This site on an OmpA family protein from Leptospira interrogans poses a mixed chemical problem. A strand offers backbone groups that need hydrogen-bond partners, while the neighbouring helices and loops set nonpolar side chains among acidic and basic ones. A binder has to cover this surface while compensating for the water it displaces from polar groups.

Target sequence: MFDHNSSELKQEAKLELKRIASVLKKYADREIRISGHTDNSGGEEYNRKLSRERALSVLKELRDEQGLEEKRMSYEGYGKSKPIADNSTIQGRQKNRRVDITIVME

Starting minibinder, 83 residues: MLKDYPEIRFRTFGEFEGDKDENEEEERRVKVGSKAVGIIADFLVSEDEETIRKKTEEYIKKHPENADLLRESVKEALKNALQ

All structures and effects described here are computed from models of the interface, not measured. Each mutant is compared with the working design, the best-ranked variant up to that point.

## Position 35

Q: What does K35E do in the binder's first helix?

A: It is predicted to strengthen binding. The binder's Lys35 holds a positive charge close to target Arg19, whereas Glu35 forms a salt bridge with it. Turning repulsion into attraction is the likely reason for the gain. K35E enters the working design.

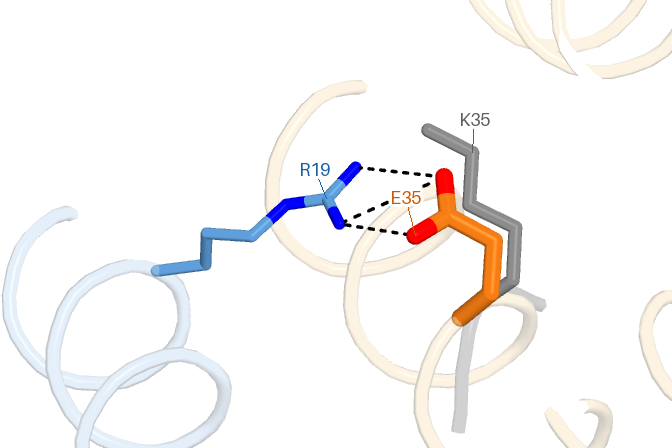
K35E beside target Arg19, with the old side chain gray, the new one orange and the target's residues blue. The close-ups each come from a single predicted structure, whose polar contacts are dashed; some don't hold up in repeat predictions, and the text doesn't count them.

## Position 31

Q: How does K31R, one helical turn away, fare?

A: Predicted binding stays about the same. Neither lysine nor arginine keeps a lasting contact with the target here, so the change has little to act on. The working design retains Lys31.

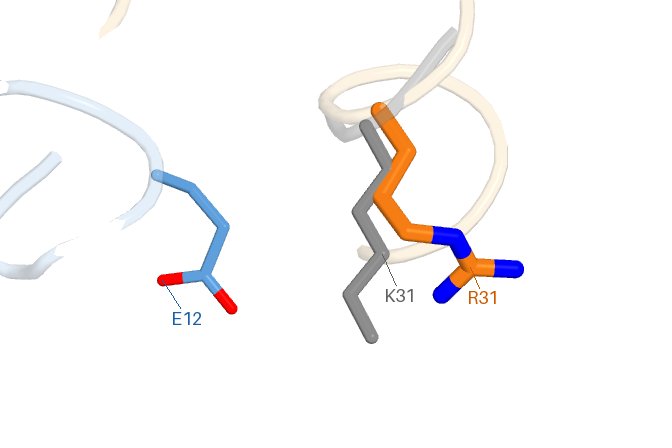
K31R shown with target Glu12.

## Positions 13 and 16

Q: What happens when F13Y/F16Y adds hydroxyls to two rings in the binder's loop?

A: The modelled interface is no better or worse. Tyr13 rests against target Lys95 and Arg98 as phenylalanine does, adding a backbone hydrogen bond with target Met1. Either ring at position 16 only grazes the target. The hydroxyls seem to offer little, and neither change is kept.

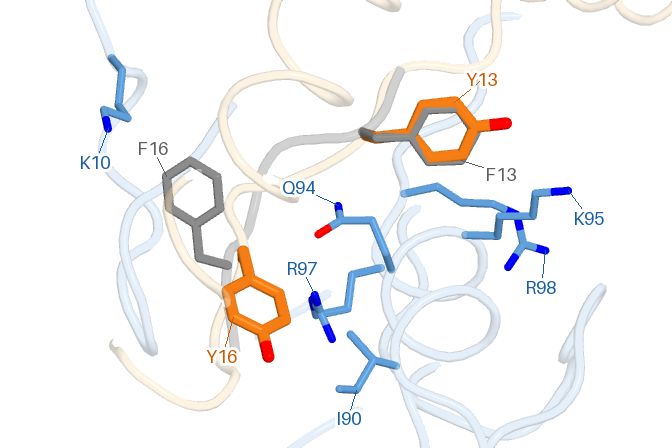
F13Y/F16Y with target residues including Lys95, Arg97 and Arg98.

## Positions 12 and 41

Q: What comes of the larger side chains in T12M/A41F?

A: The modelled interface deteriorates. Met12 reaches target Ala13, Leu17 and Ile20, and Phe41 extends from target Arg19 to Ile20 and Val23. However, the hydrogen bond from the binder's Thr12 hydroxyl to the backbone of target Val99 disappears. That loss, or crowding by either side chain, may outweigh the added packing. Both changes are dropped.

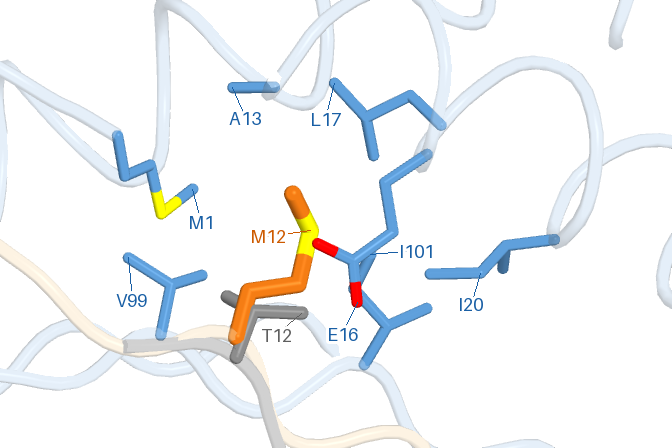
T12M among target residues including Ala13, Leu17, Ile20 and Val99.

## Position 17

Q: How does the binder's loop respond to the charge reversal E17R?

A: The reversal is predicted to be harmless, with no gain. Glu17 forms salt bridges with target Arg93 and Arg97 but lies near Asp39. Arg17 pairs with that aspartate and instead meets the like charge of target Arg97. The trade appears to be even, and Glu17 stays.

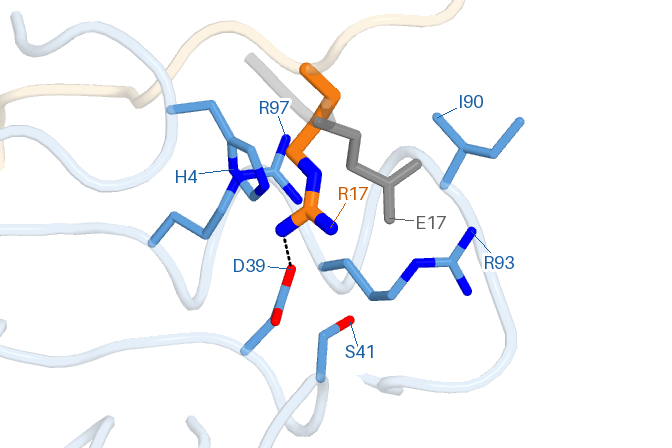
E17R with target residues including Asp39, Arg93 and Arg97.

## Position 10

Q: What is the effect of F10L on the binder's strand?

A: Binding is expected to change very little. Like phenylalanine, leucine lies against target Ile20 and Val23 and keeps the backbone hydrogen bond with Ile101. This suggests that the patch needs nonpolar bulk more than an aromatic ring. Phe10 remains in the working design.

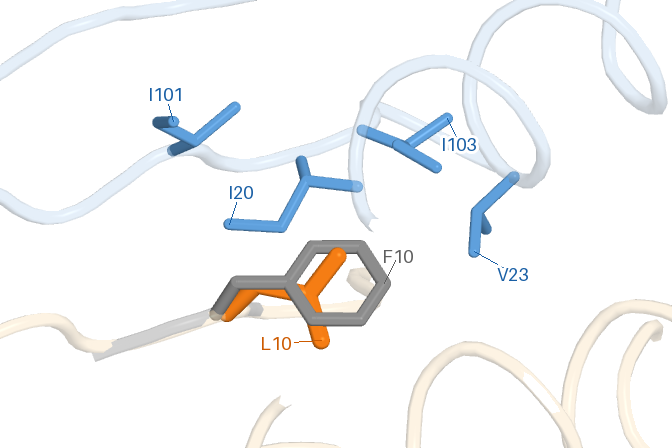
F10L with target Ile20, Val23, Ile101 and Ile103.

## Position 39

Q: What does trimming a carbon with I39V do?

A: The modelled interface is essentially unchanged. Both side chains merely brush target Arg19, so the extra carbon probably contributes little. The change is not carried forward.

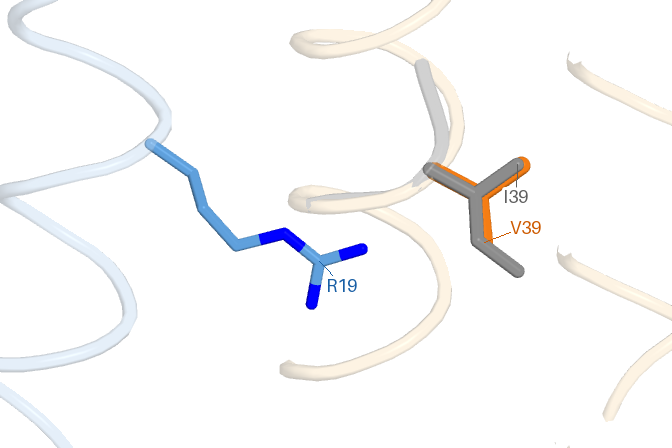
I39V shown with target Arg19.

## Positions 7, 18 and 47

Q: How does E7G/G18Q/E47Y compare with the working design?

A: It is predicted to weaken binding greatly. Gly7 gives up a salt bridge with target Arg33 and packing against Thr102, and glycine generally destabilizes strands. Tyr47 trades a salt bridge with target Lys26 for a hydrogen bond to Tyr27, while the binder's Gln18 meets target His4. The losses plausibly outweigh the gains, though no single change can be blamed. None is kept.

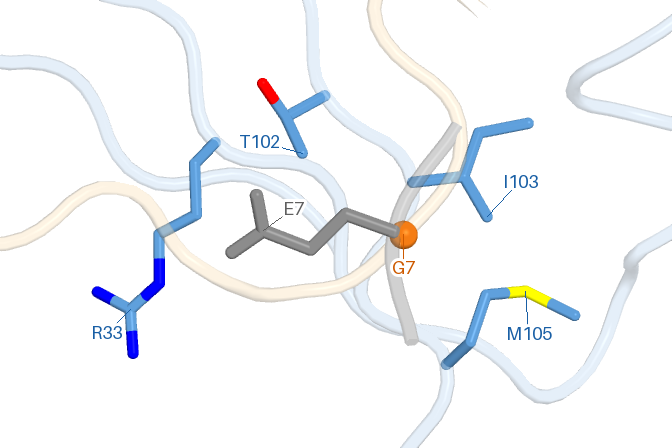
E7G with target Arg33, Thr102, Ile103 and Met105.

## Positions 7 and 34

Q: What follows from E7I/S34K?

A: The modelled interface improves. Ile7 also lacks the salt bridge with target Arg33, but it stays against Thr102, and its branched side chain suits a strand. Lys34 replaces a hydrogen bond to target Glu16 with a salt bridge and lies along Glu12 and Ala13. Either change could supply the gain, and both join the working design.

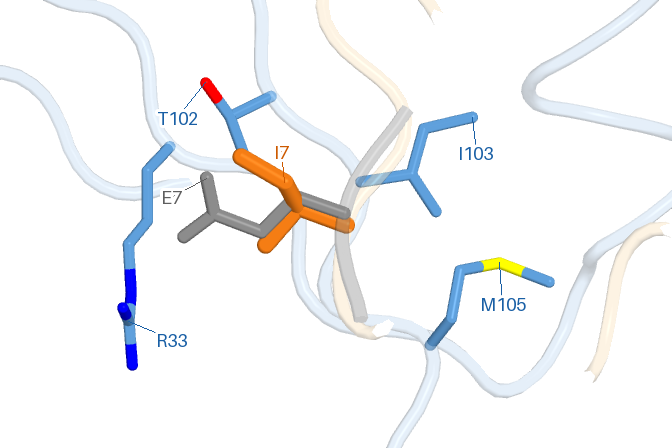
E7I with target Arg33, Thr102, Ile103 and Met105.

## Positions 13, 31 and 45

Q: What does F13Q/K31E/V45K do?

A: It is predicted to be very harmful. The mutant cannot be placed reliably on the target, so its contacts are unknown. In the working design, Phe13 covers target Ile84, Lys95 and Arg98, Val45 sits against target Ser22 and Val23, and Lys31 is peripheral. Making two nonpolar contact residues polar is a plausible cause. The mutant is set aside.

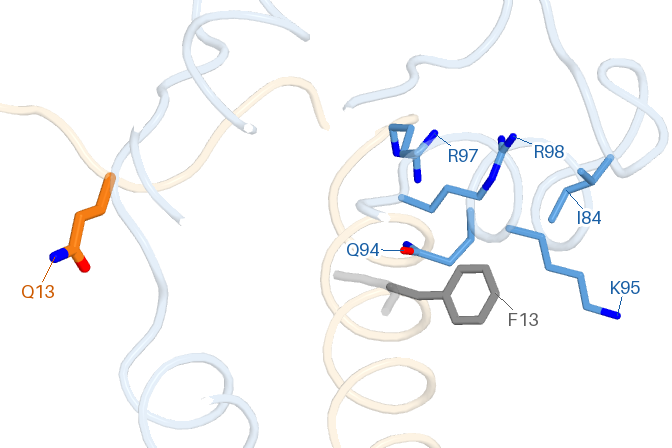
F13Q laid onto the earlier design's pose, with target residues including Ile84, Lys95 and Arg98.

## Positions 11, 35 and 44

Q: Where does R11E/E35D/L44I rank?

A: Predicted binding is much weaker, and no trustworthy arrangement of the complex emerges. The binder's Arg11 normally pairs with target Asp100, which glutamate could repel. The shorter Asp35 might reach target Arg19 less well, and Ile44 might fit target Val23 differently from leucine. These remain guesses from the old contacts, and the working design stands.

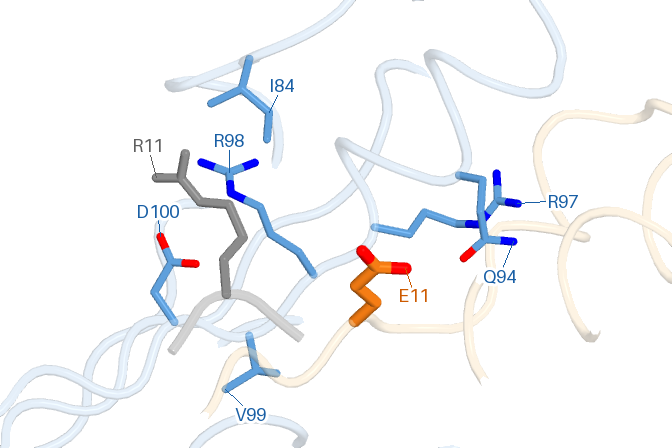
R11E laid onto the earlier design's pose, with target residues including Ile84, Arg98 and Asp100.

## Positions 15, 21 and 34

Q: What is the result of E15L/D21F/K34S?

A: The combination is predicted to be helpful. Leu15 removes a negative charge near target Glu16 and adds packing against Leu9, while keeping contact with Ala13 and the backbone of Lys10. Phe21 hardly meets the target, shedding both a repulsion from its Asp39 and a salt bridge with its Arg93. Ser34 returns to hydrogen bonding with target Glu16. The leucine is an appealing explanation, but it is not tested alone. All three changes are carried forward.

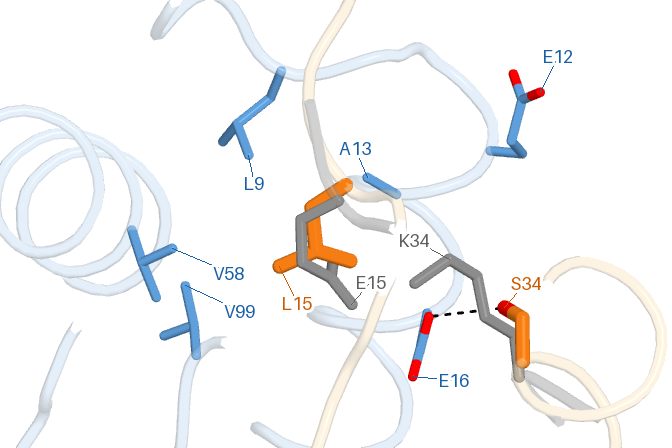
E15L and K34S with target residues including Leu9, Ala13 and Glu16.

## Positions 6 and 17

Q: What do the two lysines of P6K/E17K bring?

A: They leave predicted binding about level. Lys6 keeps proline's backbone hydrogen bonds with target Met105 and Glu106. Binder position 17 now lies along target Asn5, Glu8 and Lys10, where lysine preserves a backbone bond and adds a salt bridge with Glu8. The contacts do not explain why that bridge earns nothing. Neither change is adopted.

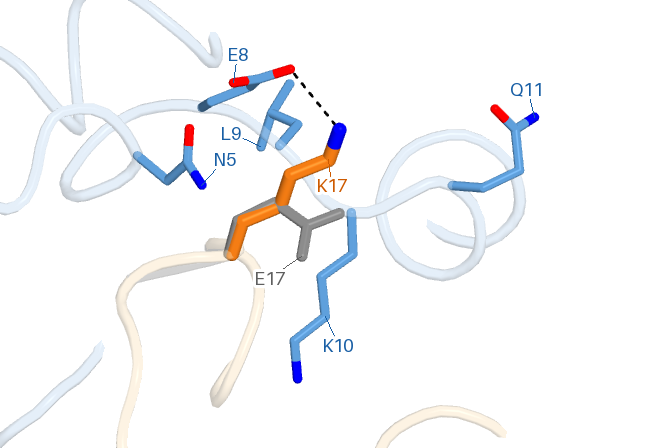
E17K with target residues including Asn5, Glu8 and Lys10.

## Positions 17 and 26

Q: How does E17L/E26H fare?

A: The pair is predicted to be harmless but brings no advantage. Leu17 maintains glutamate's contacts, including the backbone bond with target Glu8. His26 stays against target Gln94 and loses the salt bridge with Arg97, which seems dispensable in this setting. The working design keeps both glutamates.

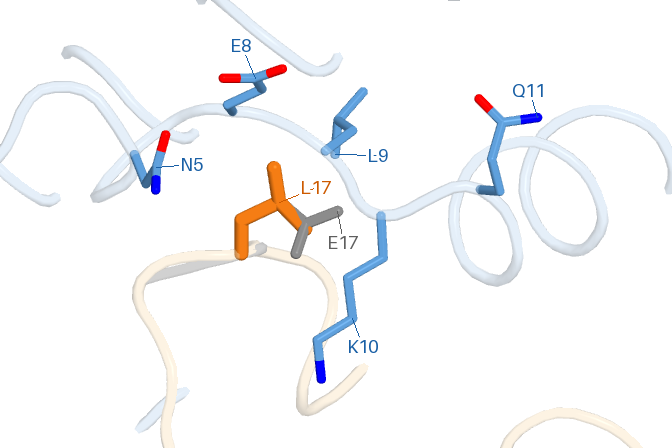
E17L with target residues including Asn5, Glu8 and Lys10.

## Positions 6 and 9

Q: What happens with P6K/R9K?

A: The modelled interface holds steady. Lys6 retains the backbone bond with target Met105 and rests against Glu106 instead of bonding to it. Lys9 touches target Asp100 as arginine does, with the same charge. Such similar contacts fit the even result, and neither change is kept.

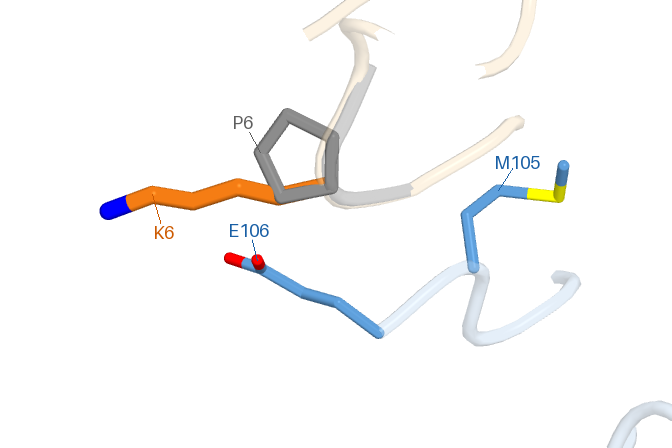
P6K with target Met105 and Glu106.

## Positions 15, 26 and 35

Q: What effect does L15K/E26D/E35T have?

A: The modelled interface deteriorates sharply. Lys15 loses leucine's packing against target Leu9 and Ala13, along with the backbone bond to Lys10. Thr35 cannot form the salt bridge with target Arg19. Because Asp26 still pairs with target Arg97, the other two changes are the likelier causes. The mutant is discarded.

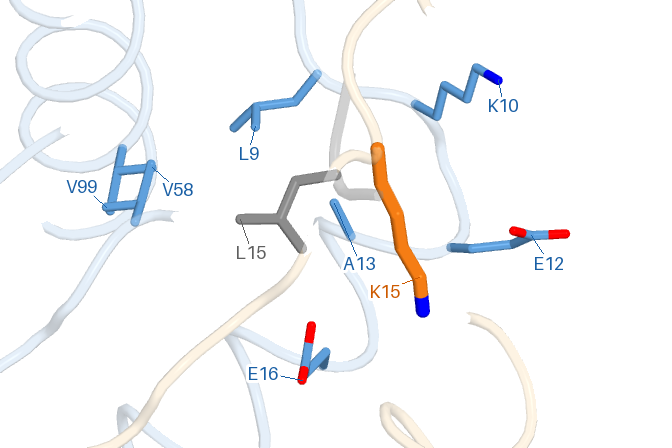
L15K with target residues including Leu9, Lys10 and Ala13.

## Positions 8, 15 and 39

Q: How does I8G/L15W/I39Q compare?

A: It is predicted to weaken binding severely, and its position on the target is too uncertain to read. Glycine removes the Ile8 side chain that nestles against target Tyr27, Ile103 and Met105, and tryptophan may be too large for the space that the binder's Leu15 fills. Either could be responsible, while Ile39 has little target contact to lose. Nothing is carried forward.

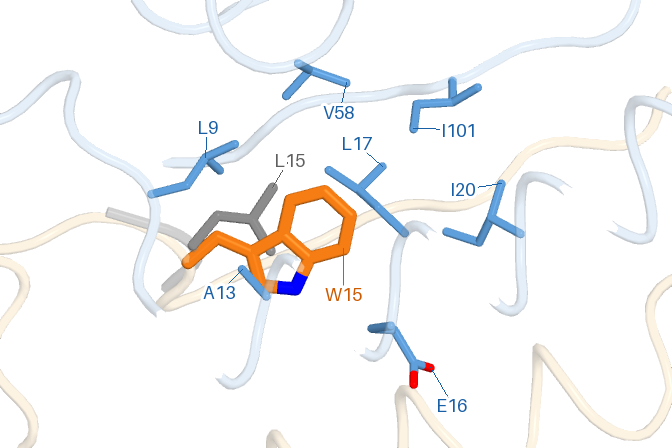
L15W with target residues including Leu9, Ala13, Leu17 and Val58.

## Positions 12, 15 and 21

Q: What comes of T12D/L15I/F21M?

A: These changes are predicted to be very harmful. Asp12 loses threonine's side-chain hydrogen bond to the backbone of target Val99 and brings a negative charge close to Glu16. Ile15 preserves leucine's contacts, and Met21 remains marginal. Suspicion therefore falls mainly on the aspartate, although it is not isolated. The working design stays as it is.

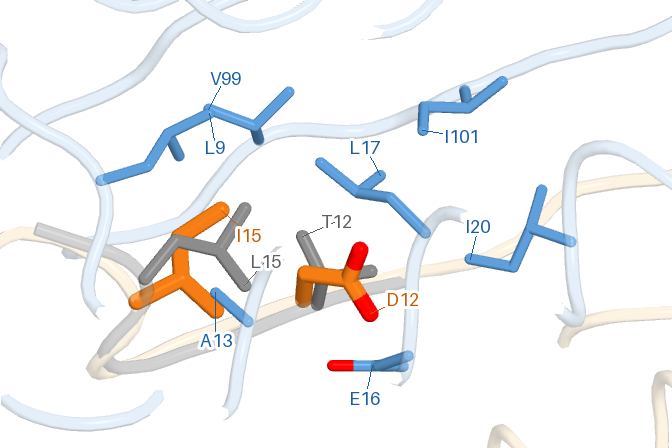
L15I and T12D with target residues including Leu9, Ala13, Glu16 and Val99.

## Positions 26, 42 and 47

Q: What does E26D/D42R/E47F do?

A: It is predicted to weaken binding. Arg42 puts a like charge beside target Arg19 in place of a salt bridge, and the bridge from the binder's Glu35 to that arginine also disappears. Phe47 still touches target Lys26 but cannot pair with its charge, whereas Asp26 keeps glutamate's contacts. Lost charge pairing is the probable cause, and the changes are dropped.

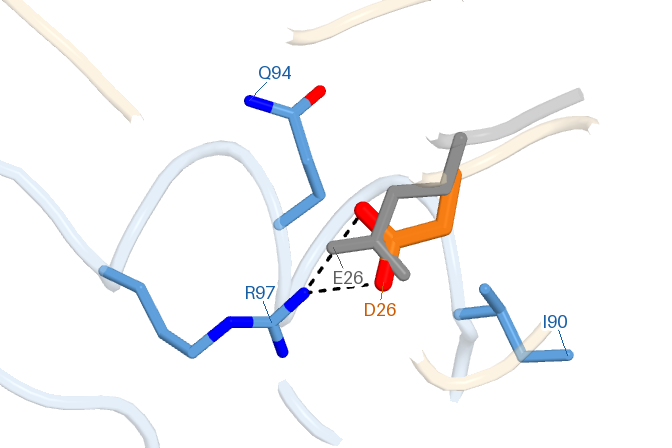
E26D with target Ile90, Gln94 and Arg97.

## The resulting design

The best design overall is the working design reached with E15L/D21F/K34S. It differs from the start by E7I/E15L/D21F/K35E, with position 34 back at serine. Its interface is modelled with confidence, and its predicted binding is far better than that of the start.

Final sequence: MLKDYPIIRFRTFGLFEGDKFENEEEERRVKVGSEAVGIIADFLVSEDEETIRKKTEEYIKKHPENADLLRESVKEALKNALQ

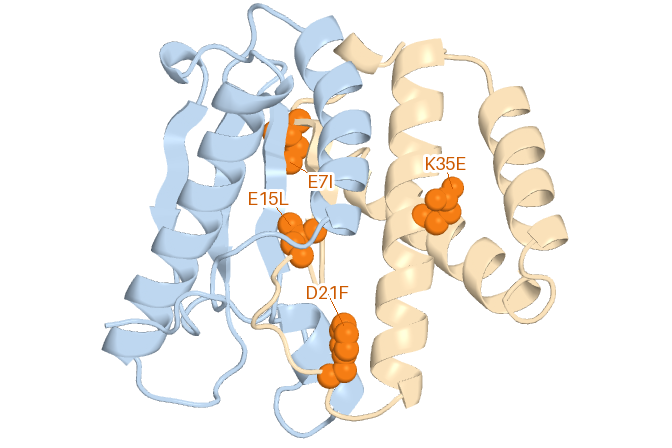
The whole final complex, with the target pale blue, the binder pale orange and the side chains that differ from the start as orange spheres.

## What this target wants from a binder

The predictions favor a binder strand whose backbone pairs with target Val99, Ile101 and Ile103 through positions 12, 10 and 8. Along it, the best design has isoleucines at 7 and 8, Arg11 facing target Asp100, and Thr12 bonding through its hydroxyl. Phenylalanine and leucine serve about equally at 10.

Along the binder's first helix, the models favor acidic side chains facing the target's bases: Glu35 and Asp42 for target Arg19, and Glu47, just past the helix, for target Lys26. Only the benefit of Glu35 is shown by a single change. The binder's Leu44 and Val45 provide nonpolar cover for target Val23.

In the binder's loop, the favored pattern is an aromatic ring at 13 against target Lys95 and Arg98, and a medium-sized nonpolar side chain at 15 against target Leu9 and Ala13. Binder positions 6 and 17 tolerate the changes tried, perhaps because they rely largely on backbone contacts.

The warnings all come from combined changes and are less certain. The predictions argue against glycine in the binder's strand, a bulky or acidic replacement for Thr12, polar residues at its nonpolar contacts, and like charges facing target Arg19, Glu16 or Asp100.